Biochemist: This site poses a mixed problem. Positive side chains sit beside greasy patches and a few acids, so a binder has to pair charge and cover hydrophobic surface at once. The target is a protein-tyrosine-phosphatase from Burkholderiaceae, from a class of enzymes that removes phosphate from tyrosines, and the sequence may be only one domain of it.
Target sequence: MNTILVICTANVCRSPMAEALFKQALPSLRVLSAGIDAVPGMRADPRVVALLESEGLYVGEHRSQQLFSWMIEAAYPVLVMSERQKRVVEHRHPAARGRVFRLLEECDISDPYKKGAEAYRVTHSNICEGVERWSWHLSRLEAEAKSGVCA
Starting binder, a nanobody: QVQLQESGGGLVQAGGSLRLSCTASGRGISIYAAGWFRQAPGKEREFVATVIDDDDYTDYADSVKGRFTISRDNAKNTVYLQMNSLKPEDTAVYYCAAYIYHEYDLDEMYLYWGQGTQVTVSS

Here is the predicted structure of the unmutated complex.
Amino acid sequence: MNTILVICTANVCRSPMAEALFKQALPSLRVLSAGIDAVPGMRADPRVVALLESEGLYVGEHRSQQLFSWMIEAAYPVLVMSERQKRVVEHRHPAARGRVFRLLEECDISDPYKKGAEAYRVTHSNICEGVERWSWHLSRLEAEAKSGVCA
Amino acid sequence: QVQLQESGGGLVQAGGSLRLSCTASGRGISIYAAGWFRQAPGKEREFVATVIDDDDYTDYADSVKGRFTISRDNAKNTVYLQMNSLKPEDTAVYYCAAYIYHEYDLDEMYLYWGQGTQVTVSS
Repeated sequence: MNTILVICTANVCRSPMAEALFKQALPSLRVLSAGIDAVPGMRADPRVVALLESEGLYVGEHRSQQLFSWMIEAAYPVLVMSERQKRVVEHRHPAARGRVFRLLEECDISDPYKKGAEAYRVTHSNICEGVERWSWHLSRLEAEAKSGVCA
Repeated sequence: QVQLQESGGGLVQAGGSLRLSCTASGRGISIYAAGWFRQAPGKEREFVATVIDDDDYTDYADSVKGRFTISRDNAKNTVYLQMNSLKPEDTAVYYCAAYIYHEYDLDEMYLYWGQGTQVTVSS
């Protein structure tokens, strides 16, 4: 089973949003999210919940979880929101090196907290773009693997 | 450096009440989210209650729902746990945890834990 792992700091804002969007885009794949420094069992940020609900995506069952090495070992890709998060994950989990990528290749996805309502929309838009690019990439890899082998 | 200090623990008879406080010390900080956790001897630490943001967006463990109330006072950087109808099985060390932003770096938040406060409920 191919697992997509998305990571942010607390697993309450950006990574639950990305998880929901990946589950929508790639329903046949397992998607997990976790936090670099997570307090287990927290619900998703209420502004994220409201934003996703306006799009028909429901994360009311989300409970934050701490990142562990076994999640990284079971996943490809391992996706983070920023270069700083990439460095922290690779430092704390040596098995992660070479397997961790920013969700958007060219820029960090900012934490929208206390930056106003528009910041939540910008973060959401950036996450959507990253999810779309990764979903297209993963779909092409799947297609290429099947075309190389006569089923 | 930010520190979380719990207070308000102690010995109380079953059916009684206690209010725990958790105060974040430090200049130019704000609490994004906070929670209370507890650990009884020989058991794993368990979730009790959480609150996110300035709203009363709260959640509770089933074992405390209806008896415990989490709240916060952002002007004092303090989080409270009101514990009513206490039972002997509520006996544990209670820990506060909080995600805190520093005024100079709203792109980064940091997780802090308190040192714990003992709650003992006698029958």
Numbering runs sequentially along each chain. Structures and outcomes alike are computed, resting on a model's own judgement of the interface, and none is measured. What does the target offer?

Structural biologist: Arg43, Arg47, Arg84, Lys114 and Lys115 bring positive charge, Asp37, Asp45 and Asp111 bring negative charge, and Val12, Val39, Met42 and Pro46 are greasy. In the starting model, the binder's CDR1 and CDR2 lie around Met42, Pro46 and Arg47, while CDR3 reaches Val39, Arg84 and Asp111.

Biochemist: Take Tyr101 to His, in CDR3. The tyrosine hydrogen-bonds to target Asp111 and rests against target Tyr113. Claim: this mutant is a better binder than the working design. Do you agree?

Structural biologist: No, it is predicted to be about equal, so Tyr101 stays. His101 keeps both contacts. Histidine is also aromatic and polar, which probably explains the tie.

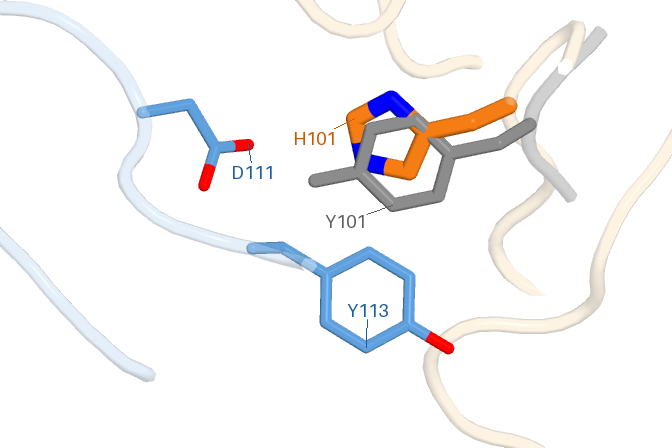
Close-up of Tyr101 to His with target residues Asp111 and Tyr113; the old side chain is gray, the new one orange and the target blue. The close-ups each come from a single predicted structure, whose polar contacts are dashed; the text counts only contacts that most of the models share.

Biochemist: Next, three replacements together: Tyr57 to Glu in CDR2, and Leu106 to Phe and Leu111 to Lys in CDR3. Tyr57 bonds to Arg43 and lies on Arg43 and Pro46, Leu106 only grazes Lys115, and Leu111 covers Asp37 and Val39. Does the binder become less sticky?

Structural biologist: Yes, far less sticky by prediction, and the working design is unchanged. The model doesn't settle on a reliable placement, so there are no new contacts to read. Lysine's charge may suit the greasy spot at Val39 poorly, but nothing here separates the three replacements.

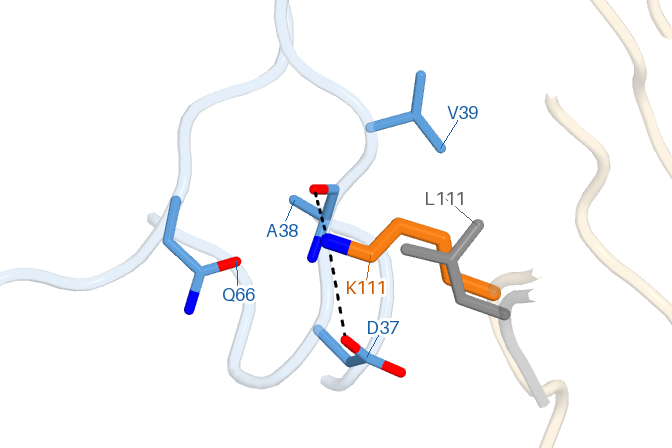
Close-up of Leu111 to Lys with target residues Asp37, Ala38, Val39 and Gln66.

Biochemist: Now Ile52 to Trp, in CDR2. The isoleucine sits against Met42 and Pro46. Where does this mutant stand relative to the working design?

Structural biologist: Ahead of it, by prediction, so Trp52 is carried forward. The indole touches Val12, Met42, Ala44, Asp45 and Pro46. The likely reason is size: a broad aromatic side chain covers more of this greasy patch than isoleucine can.

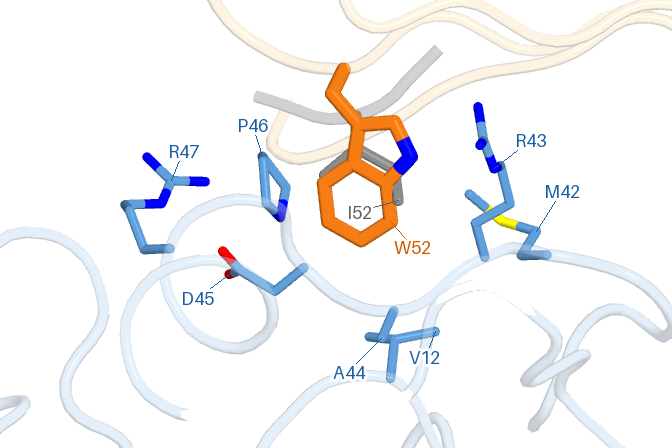
Close-up of Ile52 to Trp with target residues Val12, Met42, Arg43, Ala44, Asp45, Pro46 and Arg47.

Biochemist: Ala33 to Leu, in CDR1. The alanine makes only slight contact with Met42. Claim: the mutant binds better. Agree or disagree?

Structural biologist: Disagree; the two are predicted to be level, and Ala33 stays for now. Leu33 does rest on Met42, but Trp52 loses its own contact there. One greasy contact may simply be traded for another.

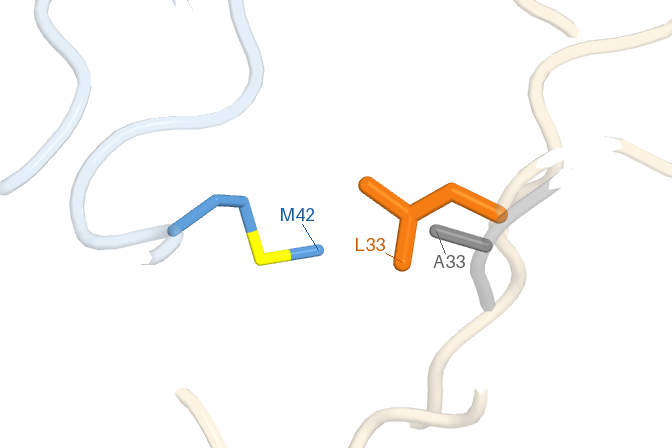
Close-up of Ala33 to Leu with target residue Met42.

Biochemist: Another group: Trp52 to Ile and Tyr57 to Gly in CDR2, with Met109 to Pro in CDR3. Trp52 has the broad contacts you just described, Tyr57 lies on Arg43 and Pro46 and bonds to the backbone of Ala44, and Met109 touches Thr9 and Ala10. Is this mutant less sticky?

Structural biologist: Yes, it is predicted to bind less well, and the working design stands. Ile52 falls back to Met42 and Pro46, while Gly57 and Pro109 make only marginal contacts. Lost side-chain surface is a plausible cause, though the shares of the three can't be told apart.

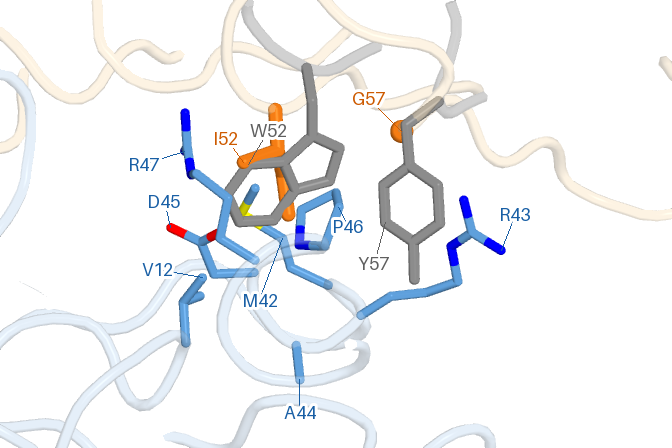
Close-up of Trp52 to Ile and Tyr57 to Gly with target residues Val12, Met42, Arg43, Ala44, Asp45, Pro46 and Arg47.

Biochemist: Tyr57 to Asn, alone. The tyrosine has the contacts with Arg43, Pro46 and Ala44 just listed. Where does this one stand?

Structural biologist: Ahead of the working design, by prediction, so Asn57 is carried forward. It keeps only the Pro46 contact, while the neighbouring binder residue Asp59 forms a salt bridge with Arg43. Perhaps the smaller side chain leaves Arg43 freer to pair with that acid.

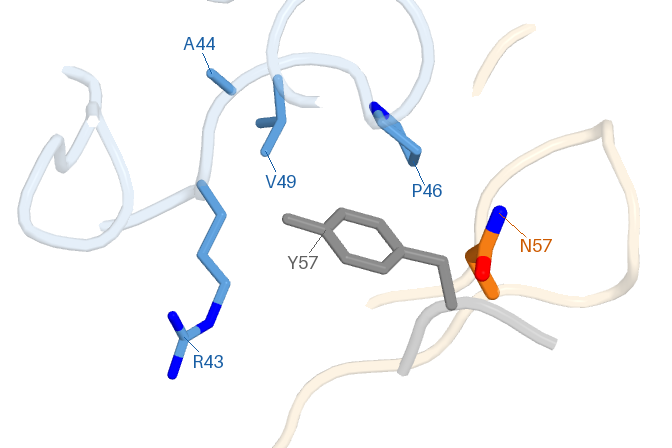
Close-up of Tyr57 to Asn with target residues Arg43, Ala44, Pro46 and Val49.

Biochemist: Back to CDR1, with Ala33 to Tyr. The alanine still makes only slight contact with Met42. Claim: the mutant outbinds the working design. Do you agree?

Structural biologist: No, it is predicted to bind worse, so Ala33 remains. Tyr33 actually gains contacts, touching Val12 and Met42 and bonding to the backbone of Arg43. However, the binder's Tyr32 loses its contacts with Val12 and Asp45, so the added ring may be crowding its neighbour.

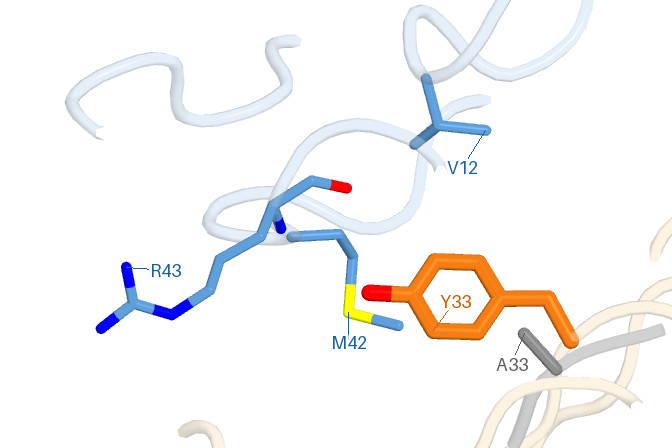
Close-up of Ala33 to Tyr with target residues Val12, Met42 and Arg43.

Biochemist: Three together: Ala33 to Leu in CDR1, Asp55 to Gly in CDR2 and Met109 to Pro in CDR3. Ala33 grazes Met42, Asp55 has no steady target contact, and Met109 lies on Thr9 and Ala10. Does the binder get less sticky?

Structural biologist: No, stickier by prediction, and all three are carried forward. Leu33 rests on Met42, Gly55 still touches nothing steadily, and Pro109 keeps Thr9. Leu33's added greasy surface may help, but it only tied when tried alone in an earlier background, so the credit stays with the group.

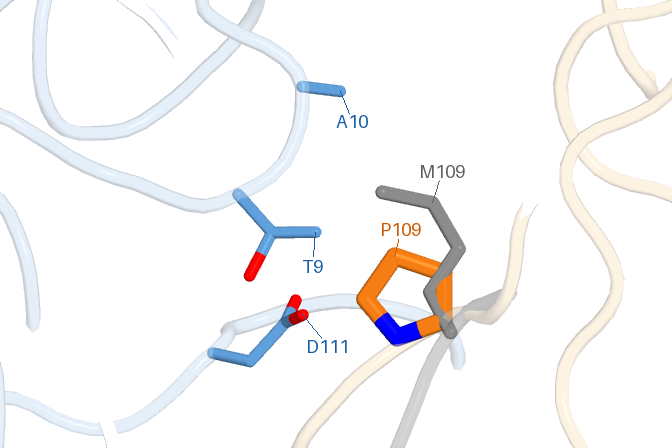
Close-up of Met109 to Pro with target residues Thr9, Ala10 and Asp111.

Biochemist: Three in CDR3: Leu106 to Ile, Glu108 to Arg and Pro109 to Gly. Leu106 bonds through its backbone to Lys115. Glu108 forms a salt bridge with Arg14, bonds to Thr9 and Gln85, and lies on Arg84. Pro109 touches Thr9. Where does the mutant stand?

Structural biologist: Behind the working design, by prediction, so none is kept. Ile106 lies on Lys115, Gly109 has little contact, and Arg108 sits close to Arg84. Two positive charges side by side should repel, which is the likeliest problem, though the three changes come together.

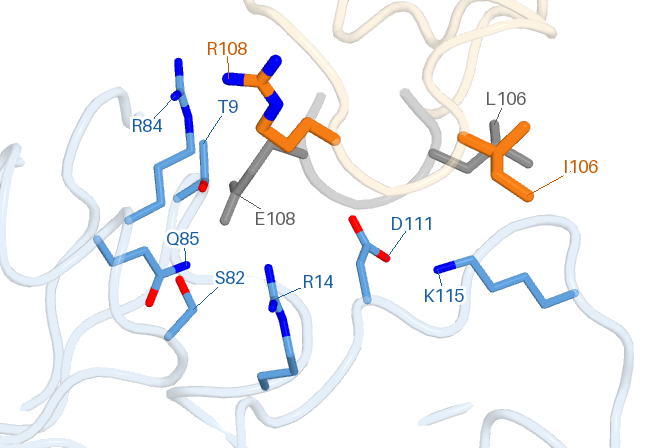
Close-up of Glu108 to Arg and Leu106 to Ile with target residues Thr9, Arg14, Ser82, Arg84, Gln85, Asp111 and Lys115.

Biochemist: Asn57 to Ser, in CDR2. The asparagine lies on Pro46. Claim: serine makes a better binder. Agree?

Structural biologist: Disagree; it is expected to be about equal, and Asn57 stays. Ser57 keeps the Pro46 contact. Both side chains are small and polar, so a tie is unsurprising.

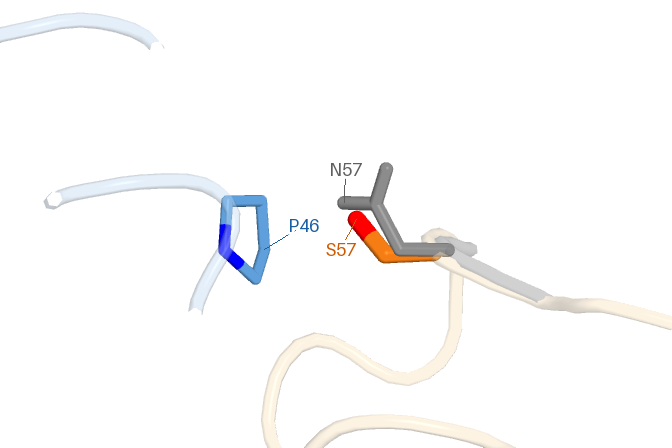
Close-up of Asn57 to Ser with target residue Pro46.

Biochemist: Asp53 to Val in CDR2, with Tyr101 to Asn and Leu106 to Glu in CDR3. Asp53 pairs with Arg47 and touches Tyr113, Tyr101 bonds to Asp111 and lies on Tyr113, and Leu106 holds Lys115 through its backbone. Is the mutant less sticky?

Structural biologist: Yes, far less by prediction, and the working design is unchanged. Val53 and Asn101 keep contact with Tyr113, and Glu106 moves onto Lys114. Valine has no charge to pair with Arg47, which may matter most, but the trial doesn't isolate it.

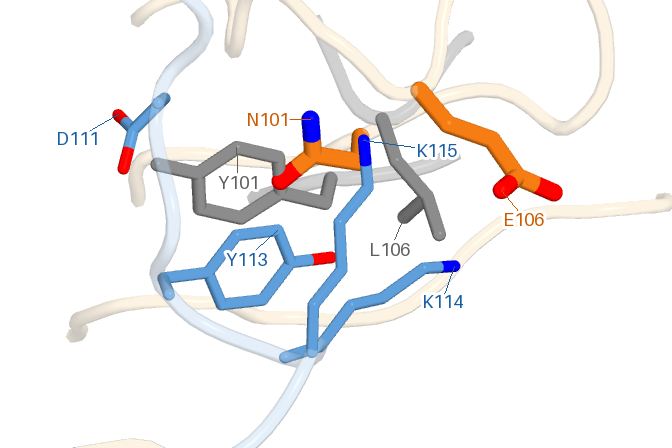
Close-up of Tyr101 to Asn and Leu106 to Glu with target residues Asp111, Tyr113, Lys114 and Lys115.

Biochemist: Tyr101 to Leu, by itself. The tyrosine has the same Asp111 and Tyr113 contacts. Where does the mutant stand?

Structural biologist: Level with the working design, by prediction, so Tyr101 stays. Leu101 loses the bond to Asp111 but lies on Tyr113 and Lys114. Greasy contact may make up for the lost polar one.

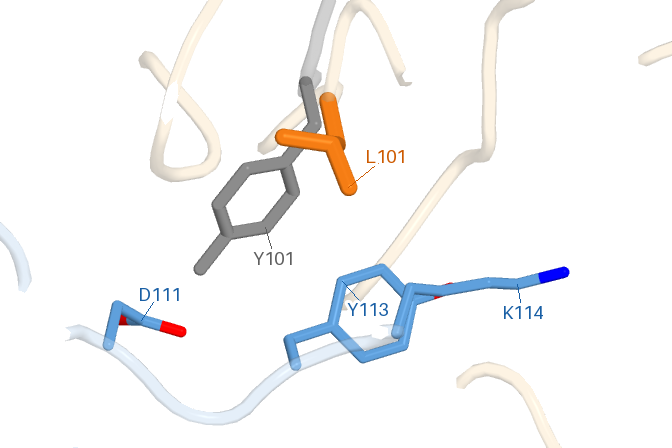
Close-up of Tyr101 to Leu with target residues Asp111, Tyr113 and Lys114.

Biochemist: Asp53 to Glu in CDR2, with Leu106 to Ile and Leu111 to Trp in CDR3. Asp53 pairs with Arg47, Leu106 bonds through its backbone to Lys115, and Leu111 covers Asp37 and Val39. Claim: this is the better binder. Agree?

Structural biologist: Disagree; it is predicted to be far worse, and nothing is kept. Glu53 still pairs with Arg47, Ile106 loses steady contact, and Trp111 spreads over Asp37, Ala38, Val39 and Met42. Meanwhile the binder's Tyr99 loses its bonds to the backbone of Asp37 and Val39. Tryptophan's bulk may be displacing it, though the group leaves that unproven.

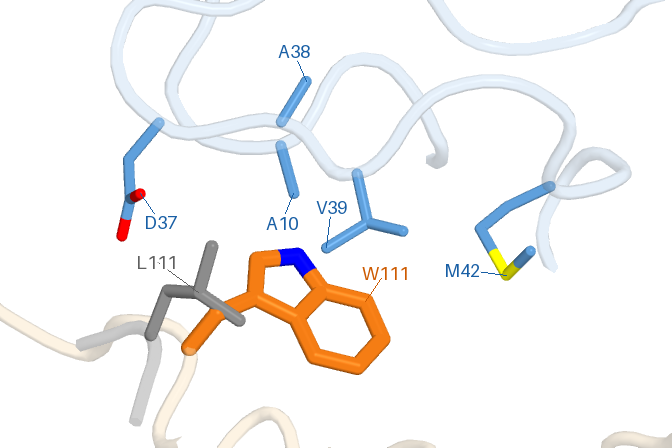
Close-up of Leu111 to Trp with target residues Ala10, Asp37, Ala38, Val39 and Met42.

Biochemist: Asp53 to Trp and Asn57 to Leu in CDR2, plus Leu106 to Phe in CDR3. The old contacts are Arg47 and Tyr113 for Asp53, Pro46 for Asn57, and the backbone bond to Lys115 for Leu106. Does stickiness drop?

Structural biologist: Yes, by a large margin in the predictions, and the working design stands. Trp53 only brushes Tyr113, Leu57 stays on Pro46, and Phe106 lies on Lys115. The binder's Asp54 takes over the salt bridge with Arg47, so lost charge pairing alone doesn't explain the fall.

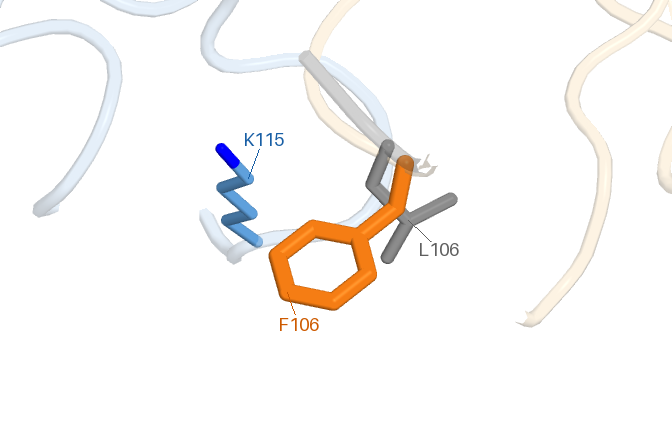
Close-up of Leu106 to Phe with target residue Lys115.

Biochemist: Leu33 to Phe, in CDR1. The leucine rests on Met42. Where does this mutant stand?

Structural biologist: Behind the working design, by prediction, so Leu33 stays. Phe33 touches both Val12 and Met42, so the contacts at this position don't explain the loss. As with tyrosine here, an aromatic ring may simply be too large.

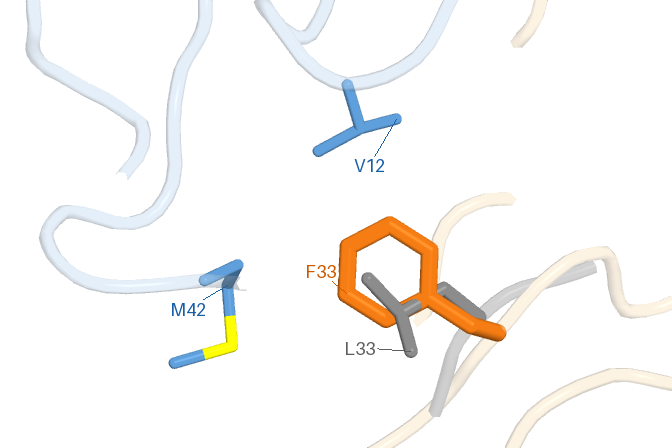
Close-up of Leu33 to Phe with target residues Val12 and Met42.

Biochemist: Ile100 to Val, in CDR3. The isoleucine has no steady target contact. Claim: the mutant is a better binder. Agree?

Structural biologist: Disagree; it is predicted to be about equal, and Ile100 stays. Val100 doesn't touch the target either. Swapping one greasy side chain for a slightly smaller one away from the contact surface probably changes little.

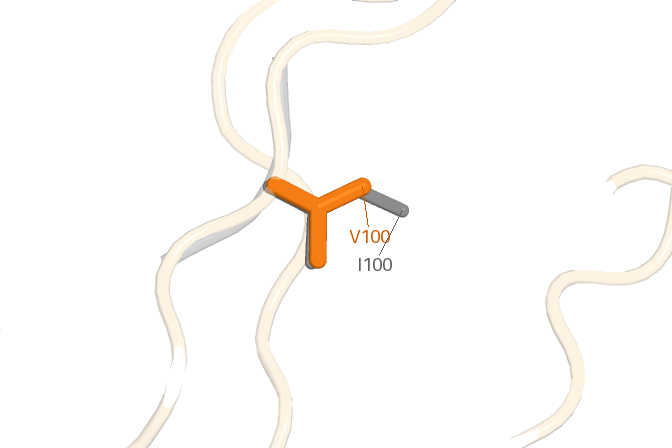
Close-up of Ile100 to Val, with no target residue close enough to be drawn.

Biochemist: Three in CDR3: Tyr99 to Trp, Asp105 to Ser and Pro109 to Ile. Tyr99 lies on Ala10 and Val39 and bonds to the backbone of Asp37 and Val39, Asp105 pairs with Arg84, and Pro109 touches Thr9. Is the mutant less sticky?

Structural biologist: Yes, it is predicted to bind worse, and none is kept. Trp99 holds only Ala10, Ser105 has no steady contact, and Ile109 shifts to Asp111 and Tyr113. Tryptophan lacks tyrosine's hydroxyl and serine lacks aspartate's charge, so lost polar pairing is a fair inference for the group.

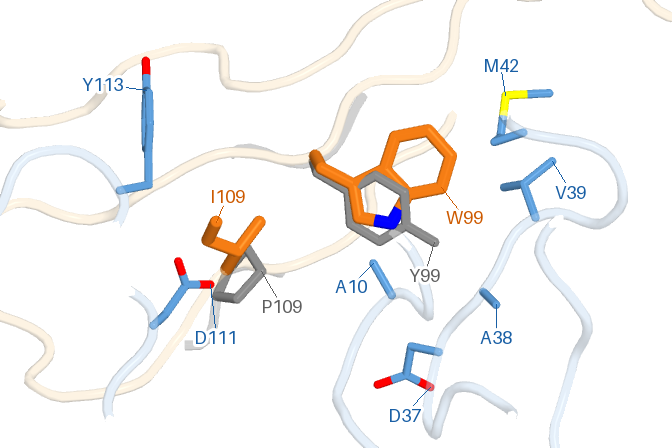
Close-up of Tyr99 to Trp and Pro109 to Ile with target residues Ala10, Asp37, Ala38, Val39, Met42, Asp111 and Tyr113.

Biochemist: Which design ends up best?

Structural biologist: The one carrying Ala33 to Leu, Ile52 to Trp, Asp55 to Gly, Tyr57 to Asn and Met109 to Pro. It is predicted to be far better than the starting design, though whether it really binds is unknown.
Final binder: QVQLQESGGGLVQAGGSLRLSCTASGRGISIYLAGWFRQAPGKEREFVATVWDDGDNTDYADSVKGRFTISRDNAKNTVYLQMNSLKPEDTAVYYCAAYIYHEYDLDEPYLYWGQGTQVTVSS

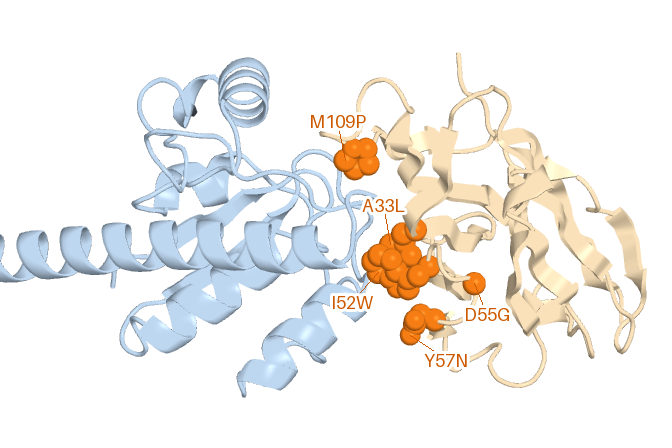
The whole final complex, with the target pale blue, the binder pale orange and the side chains that differ from the start shown as orange spheres.

Biochemist: So what does this target want from a binder?

Structural biologist: The predictions favor a broad aromatic at 52, where tryptophan covers the patch from Val12 to Pro46; this is the clearest single gain. At 57 they favor a small polar side chain, asparagine or serine, over tyrosine. At 33, leucine is acceptable, while phenylalanine and tyrosine each cost binding despite touching more.

Biochemist: And the charged and CDR3 positions?

Structural biologist: Keep acids facing the basic residues: Asp53 toward Arg47, Asp59 toward Arg43, and Glu108 toward Arg14 and Arg84. Every mutant that changes Asp53 is predicted to be far worse, even with glutamate, but always alongside other replacements. Avoid positive charge at 108, with the same caution. Tyr99 and Leu111 look worth keeping against Asp37 and Val39, and Leu106 and Pro109 are also best left alone, though those too were changed only in groups. Position 101 is forgiving: histidine and leucine both match tyrosine. The broader lesson is that more contacts don't guarantee a better prediction; the side chain also has to fit beside its neighbours.